User: The target is the probable hydrogen peroxide-inducible genes activator from Actinomycetes.

Target sequence: MQFRQLEYFVALARERHFARAASACYVSQPALSEAIRKLEHELGVPLVLRGSNFEGLTRRGIAWSSGREGSSRTVTRWSMK

Starting minibinder: QSAVERLDQEFMRNFKKRVRAHYRNVLARAKAKAAKLAAKRPSAAVDEEELEEELEEEVSAFAAEPVTGYVVSLYEEFRRKREKLLQ

Structure prediction before any mutation:
């Protein structure tokens, strides 16, 4: 477990947006996401809100659109706007 | 060994343990609540295995936000202490 993984996670929690968090940390989105997945795995604890669709159901946090979600679904995002 | 290095090492040693303990407490509360809700649902039209899977997903999603807040608070407290040592 590395302090960098925690820094990336805290940036995501603050920004409530993967792209903005990655930019704030000067890394790519894939690098940010991978660091957070490693952190979750090592802790054995979910940190990012996830629905049944891995690609981006986040509860009340982040507005998100995916072309693969054609059915009526509640968009879940973090509540911080 | 500097004071900053000792702070970093102590934080890392305790962080995993504290976060896991907090998650277990939150998860236990969420599971107890979900069990009460499931006991009130009519069972006639729903596959029990499918219902259990939905409840597990709901409990996991419910637990993630309180754990996120705890992790952020632990890290921010650590950073404040660390910054103070570096002044």
């Amino acid at each position: 477990m590395q302090f960098r993984q925690l820094e990336y996670f805290v940036a995501l929690a603050r920004e409530r947006h993967f792209a903005r968090a990655a930019s704030a940390c000067y890394v790519s989105q894939p690098a940010l996401s991978e660091a957070i997945r490693k952190l979750e795995h090592e802790l054995g604890v979910p940190l990012v809100l996830r629905g049944s669709n891995f690609e981006g159901l986040t509860r009340r946090g982040i507005a998100w659109s995916s072309g693969r979600e054609g059915s009526s679904r509640t968009v879940t995002r973090w509540s911080m706007k | 060994q500097s004071a900053v290095e000792r702070l970093d090492q102590e934080f890392m040693r305790n962080f995993k343990k504290r976060v896991r303990a907090h998650y277990r407490n939150v998860l236990a509360r969420a599971k107890a609540k979900a069990a009460k809700l499931a006991a009130k649902r009519p069972s006639a039209a729903v596959d029990e295995e499918e219902l259990e899977e939905e409840l597990e997903e709901e409990v996991s999603a419910f637990a993630a936000e309180p754990v996120t807040g705890y992790v952020v608070s632990l890290y921010e407290e650590f950073r404040r202490k660390r910054e103070k040592l570096l002044q």

Expert: All structures and changes in binding discussed here come from computation, not from measurement.

User: The first variant makes K16R and F62V in the binder. K16 rests against target L43, and F62 has no regular partner. What happens?

Expert: Binding is expected to stay about the same, so the starting design remains the reference. R16 still meets target L43, as another long, positive side chain might, and V62 is also unpaired.

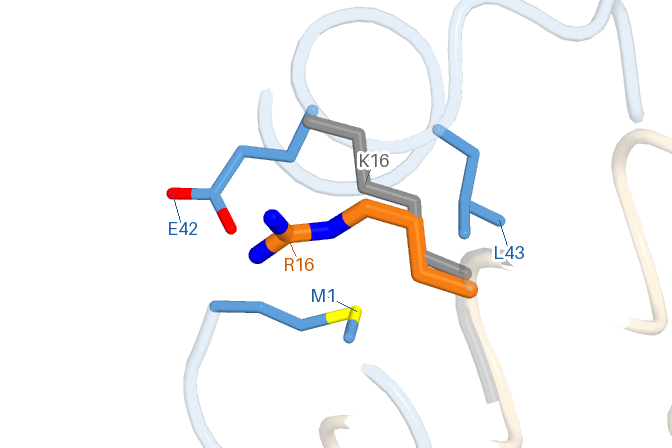
K16R near target M1, E42 and L43, with the old side chain gray, the new one orange and target residues blue. Dashes in these pictures mark polar contacts in a single prediction; only those that persist from model to model count as bonds in the text.

User: What about F15L with V67A? Binder F15 touches target M1, L6 and L43, and V67 touches target V45.

Expert: The pair is computed to be neutral. L15 keeps only target L6, and A67 grazes target P46 and L47. The binder resettles, bringing its M12 onto target L6 and its Y75 onto target F3, which may offset the losses.

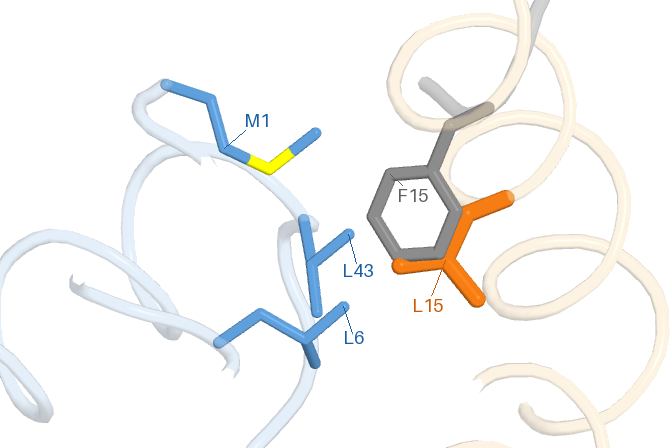
F15L with target M1, L6 and L43.

User: Suppose F15L comes with Y75F instead. Binder Y75 lies against target L6 and V10.

Expert: That is expected to hurt. L15 again keeps only target L6, while F75 adds target F3 and E7. Binder F11 loses target F3, and binder R79 approaches the like-charged target R14. Either could contribute, but the two substitutions cannot be judged separately here.

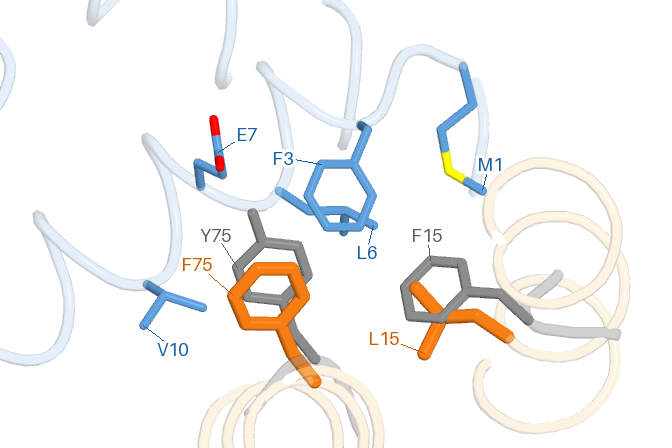
Y75F and F15L with target M1, F3, L6, E7 and V10.

User: And V59A with A64I? Binder V59 has no lasting contact, and A64 touches target L49.

Expert: This variant is more likely to bind, by the model, and becomes the reference. I64 spreads across target L47, V48 and L49, and binder E54 gains a salt bridge with target R60. A59 stays unpaired, so the likelier cause is isoleucine covering a hydrophobic loop that alanine could scarcely reach, though neither substitution appears alone.

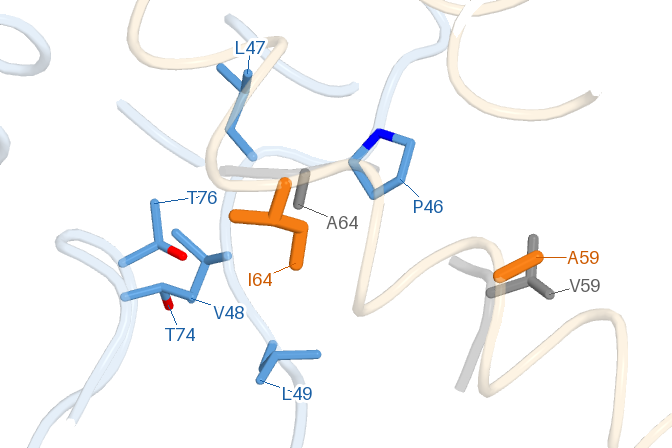
A64I and V59A, with target P46, L47, V48 and L49 among the residues drawn.

User: How do K16L and L37S compare? In the new reference, binder K16 touches target L43 and forms a salt bridge with target E42. L37 has no partner.

Expert: They are expected neither to help nor to hurt. L16 lies against target M1, E42 and L43, and S37 stays free. Nonpolar contact may make up for the lost salt bridge.

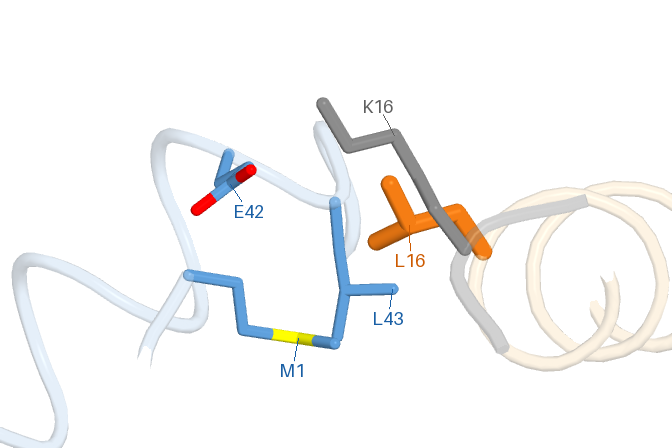
K16L beside target M1, E42 and L43.

User: Take F15M, E57L and F62W. Binder F15 spans target M1, L6 and L43, E57 touches target N53 and pairs with target R60, and F62 now meets target W64.

Expert: The computed effect is about nil. M15 keeps only target L6, binder L57 just brushes target N53, and W62 finds no partner. Binder M12 again reaches target L6, perhaps compensating for the missing ring.

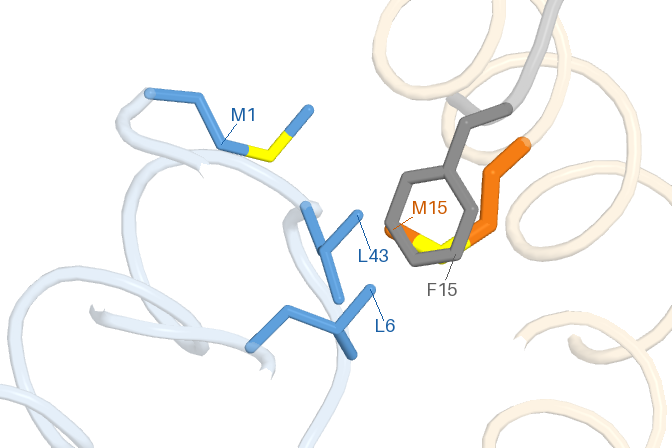
F15M with target M1, L6 and L43.

User: What of D8S, F11Y and I64V? Binder D8 touches target F3, F11 touches target F3 and L6, and I64 covers target L47, V48 and L49.

Expert: Together they are computed to be strongly unfavorable. S8 and Y11 both lose hold of the target, and V64 trades target L49 for P46. The bridge from binder E54 to target R60 also goes. Tyrosine's hydroxyl may suit the nonpolar F3 and L6 surface poorly, but any of these substitutions could matter.

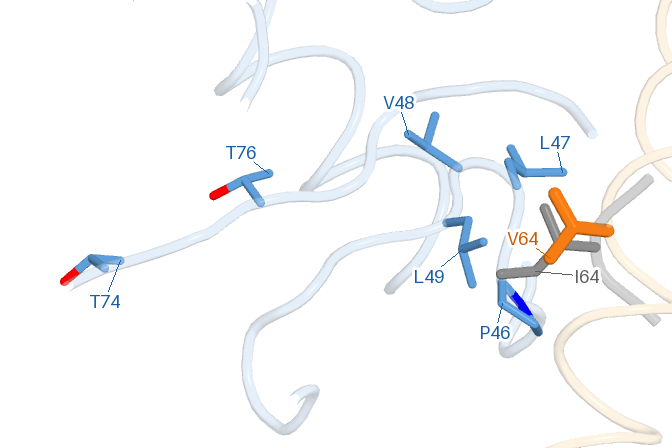
I64V, with target P46, L47, V48 and L49 among the residues drawn.

User: How about K17A and F62Y? Binder K17 has no regular contact, and F62 touches target W64.

Expert: The variant is about as likely to bind as the reference, by the model. Neither new residue holds a contact, suggesting that the touch on target W64 is dispensable.

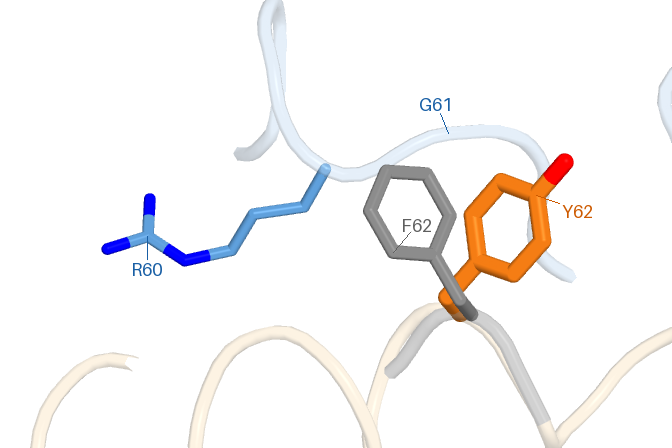
F62Y with target R60 and G61.

User: What do E58R and F78S do? Binder E58 rests on target I62, and F78 on target F3.

Expert: They are expected to hurt. R58 leaves the target, S78 only skims target F3, and the binder moves, separating its E54 from target R60. Serine probably covers F3 too poorly, and arginine may be unwelcome near the positive R60.

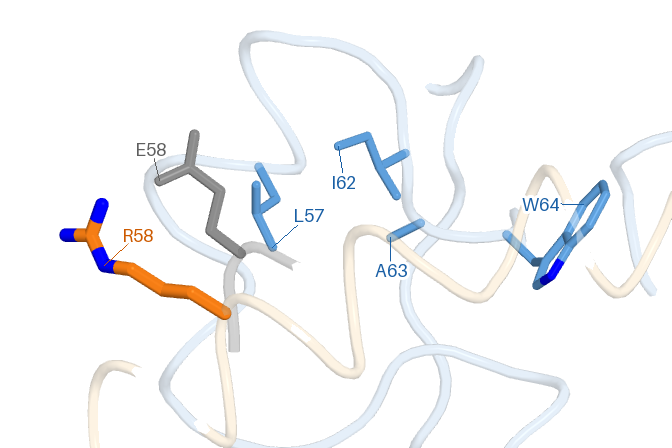
E58R with target L57, I62, A63 and W64.

User: Consider S43P, E57G and F62W. Binder S43 is an unpaired loop residue, E57 meets target N53 and R60, and F62 meets target W64.

Expert: No real change is predicted. P43 and G57 have no partners, and W62 reaches target V75. Binder E57's salt bridge again appears expendable.

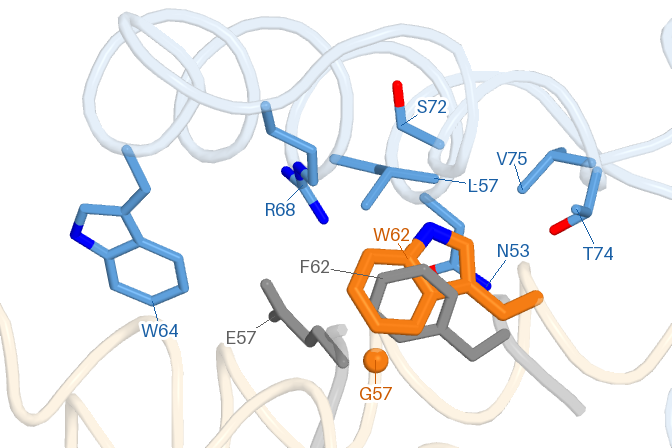
F62W and E57G, with target N53, L57, W64 and V75 among the residues drawn.

User: And F11L, F15Y and V72F? Binder F11 and F15 share target L6, with F11 also on target F3 and F15 on target M1 and L43. V72 lightly touches target V10 and A13.

Expert: This variant is much less likely to bind, by the model. Its placement on the target is too uncertain to read contacts from. Altering both phenylalanines while adding bulk at 72 may disrupt the hydrophobic center, but that is conjecture.

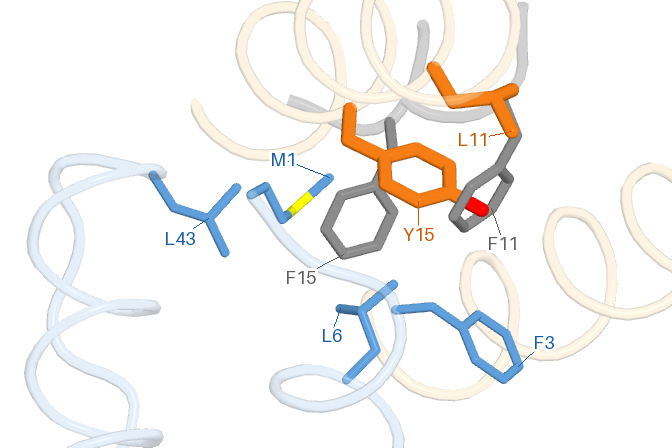
F15Y and F11L with target M1, F3, L6 and L43.

User: What about V72A with Y75K? Binder V72 grazes target V10 and A13, and Y75 lies across target L6, E7 and V10.

Expert: The pair is expected to hurt badly. A72 still grazes target V10 and K75 meets the same residues as tyrosine, while binder E54, E58 and F62 lose contacts farther away. A plausible reason is that a flexible, charged lysine covers target L6 and V10 less well than a ring, even with target E7 nearby.

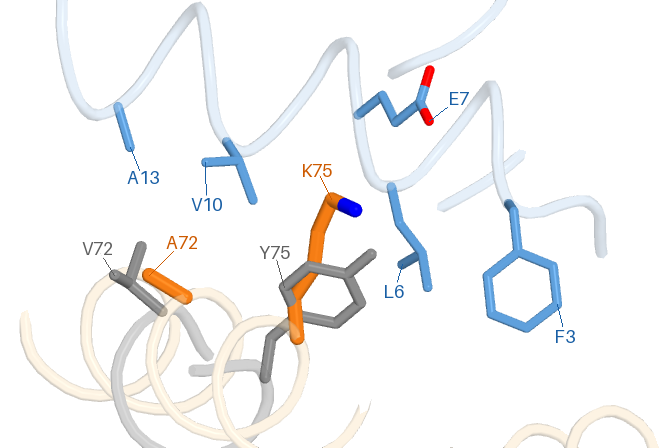
Y75K and V72A with target F3, L6, E7, V10 and A13.

User: Suppose the substitutions are V19A, S43W and E54W. Binder V19 touches target L43, S43 is free, and E54 forms a salt bridge with target R60.

Expert: The set is computed to be unfavorable. A19 only skims target L43 and V45, neither tryptophan finds a partner, and the binder sits differently. Thinner hydrophobic contact, the missing charge pair, or both could be responsible.

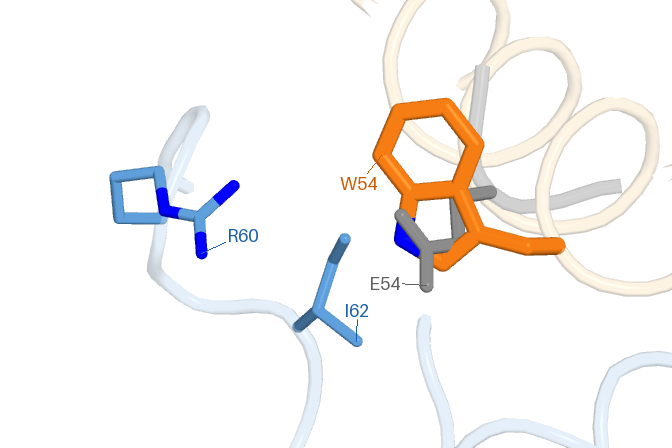
E54W with target R60 and I62.

User: How do E57L, E58A and E65D fare? Binder E57 meets target N53 and R60, E58 meets target I62, and E65 brushes target T74.

Expert: They are computed to make little difference. The binder repositions, with its L57 on the target's L57, A58 on target I62 and W64, and D65 in a salt bridge with target R73. This region seems able to swap one set of contacts for another.

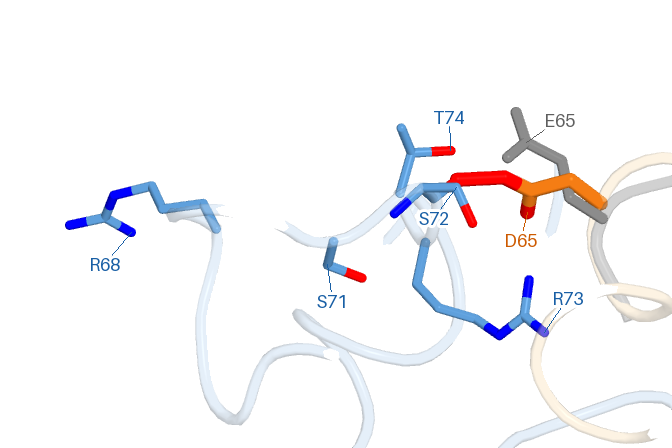
E65D with target R68, S71, S72, R73 and T74.

User: What about Y23L, A61M and T68I? Binder Y23 touches target V45 and P46, A61 grazes target L49 and W64, and T68 sits against target F9.

Expert: By the model, binding becomes far less likely. L23 keeps only target V45, M61 meets target W64, and I68 stays on target F9. The binder is displaced, and its D8, K16 and E54 lose interactions. Extra bulk at 61 or 68 may push it aside, and losing the ring at 23 may add to the cost.

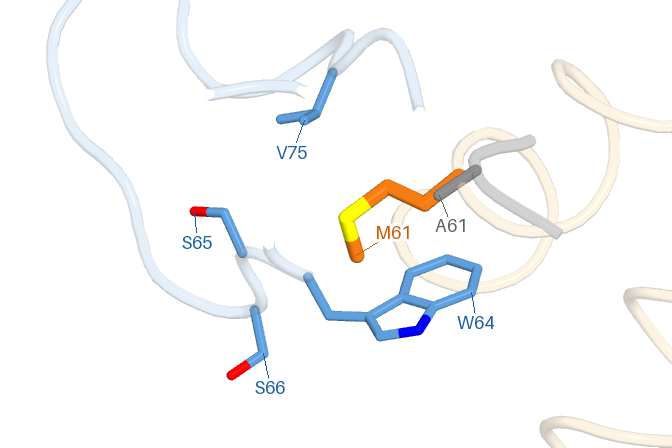
A61M with target W64, S65, S66 and V75.

User: And F11I, E57W and T68L? Binder F11 touches target F3 and L6, E57 target N53 and R60, and T68 target F9.

Expert: These are computed to be highly unfavorable. I11 keeps the same partners, W57 meets target L49, and L68 meets target F9 and W78. The binder slides, its M12 leaving target Q2 and F3 and its F15 leaving target M1. Both a missing ring at 11 and a larger residue at 68 have accompanied large predicted losses before, so either is suspect.

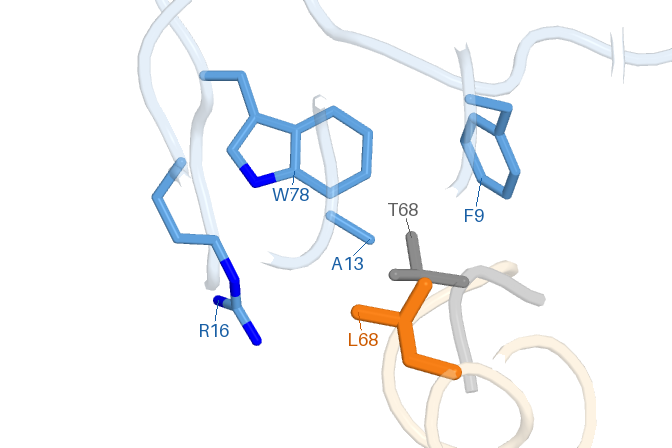
T68L with target F9, A13, R16 and W78.

User: What happens with R20Q, E58Q and T68A? Binder R20 touches target L43 and hydrogen-bonds to the backbone of target E42 and L43. E58 rests on target I62, and T68 on target F9.

Expert: The combination is expected to help and becomes the reference. Q20 keeps the hydrogen bond to target L43, Q58 stays on target I62, and A68 meets target F9 and W78. Binder I64 also gains target P46. Alanine may let the helix sit closer, consistent with the results for bulkier residues at 68, although the glutamines could contribute too.

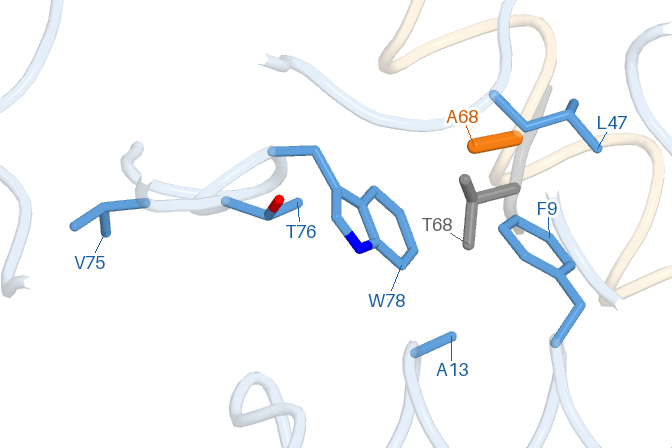
T68A, with target F9, A13, L47 and W78 among the residues drawn.

User: How about M12Q and Y75F? Binder M12 touches target M1, Q2 and F3. Y75 covers target L6, E7 and V10, and now hydrogen-bonds to E7.

Expert: Predicted binding is essentially unchanged, and the reference stands. Q12 keeps target F3 and hydrogen-bonds to the backbone of target M1. F75 loses the hydrogen bond but adds target F3. The ring seems to matter more than its hydroxyl, though Y75F did accompany a predicted loss when paired with F15L.

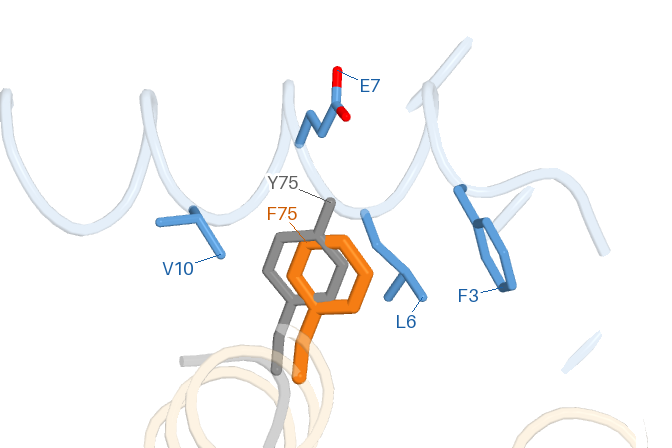
Y75F with target F3, L6, E7 and V10.

User: Which design is best overall?

Expert: It is the one carrying V59A and A64I together with R20Q, E58Q and T68A. By the model, it is far more likely to bind than the starting design, and its interface is confidently predicted.

Final sequence: QSAVERLDQEFMRNFKKRVQAHYRNVLARAKAKAAKLAAKRPSAAVDEEELEEELEEQASAFAIEPVAGYVVSLYEEFRRKREKLLQ

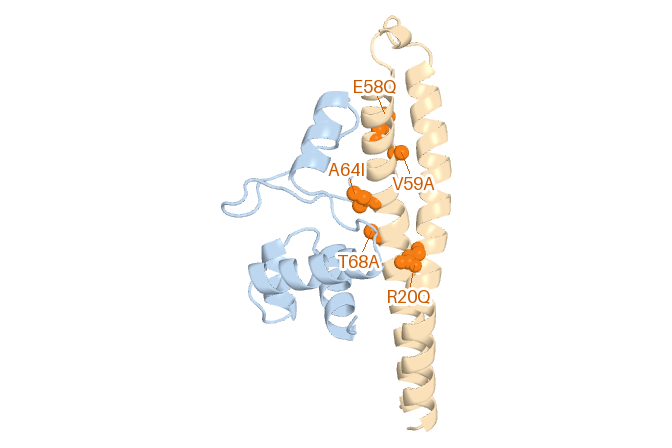
The final complex, with the target pale blue, the binder pale orange and side chains that differ from the start as orange spheres.

User: What does this target want from a binder?

Expert: The predictions favor hydrophobic cover over target F3, L6, F9 and V10, extending to L43 and the loop from V45 to L49. Since substitutions always came in groups, each positional preference is an inference.

On the binder's first helix, they favor phenylalanine at 11 against target F3 and L6, a sizable nonpolar residue at 15, and V19 and Y23 along target L43, V45 and P46. Glutamine at 20 is enough to hydrogen-bond to the target backbone.

On the second helix, they favor isoleucine at 64 across the target loop, a small residue at 68 against target F9 and W78, and aromatic rings at 75 and 78 over target L6, V10 and F3. Keeping binder E54 near target R60 also looks useful, while binder positions 16, 57 and 62 appear tolerant.

The things to avoid, by these predictions, are replacing F11, enlarging residue 68, putting lysine at 75, and pairing arginine at 58 with the loss of the ring at 78.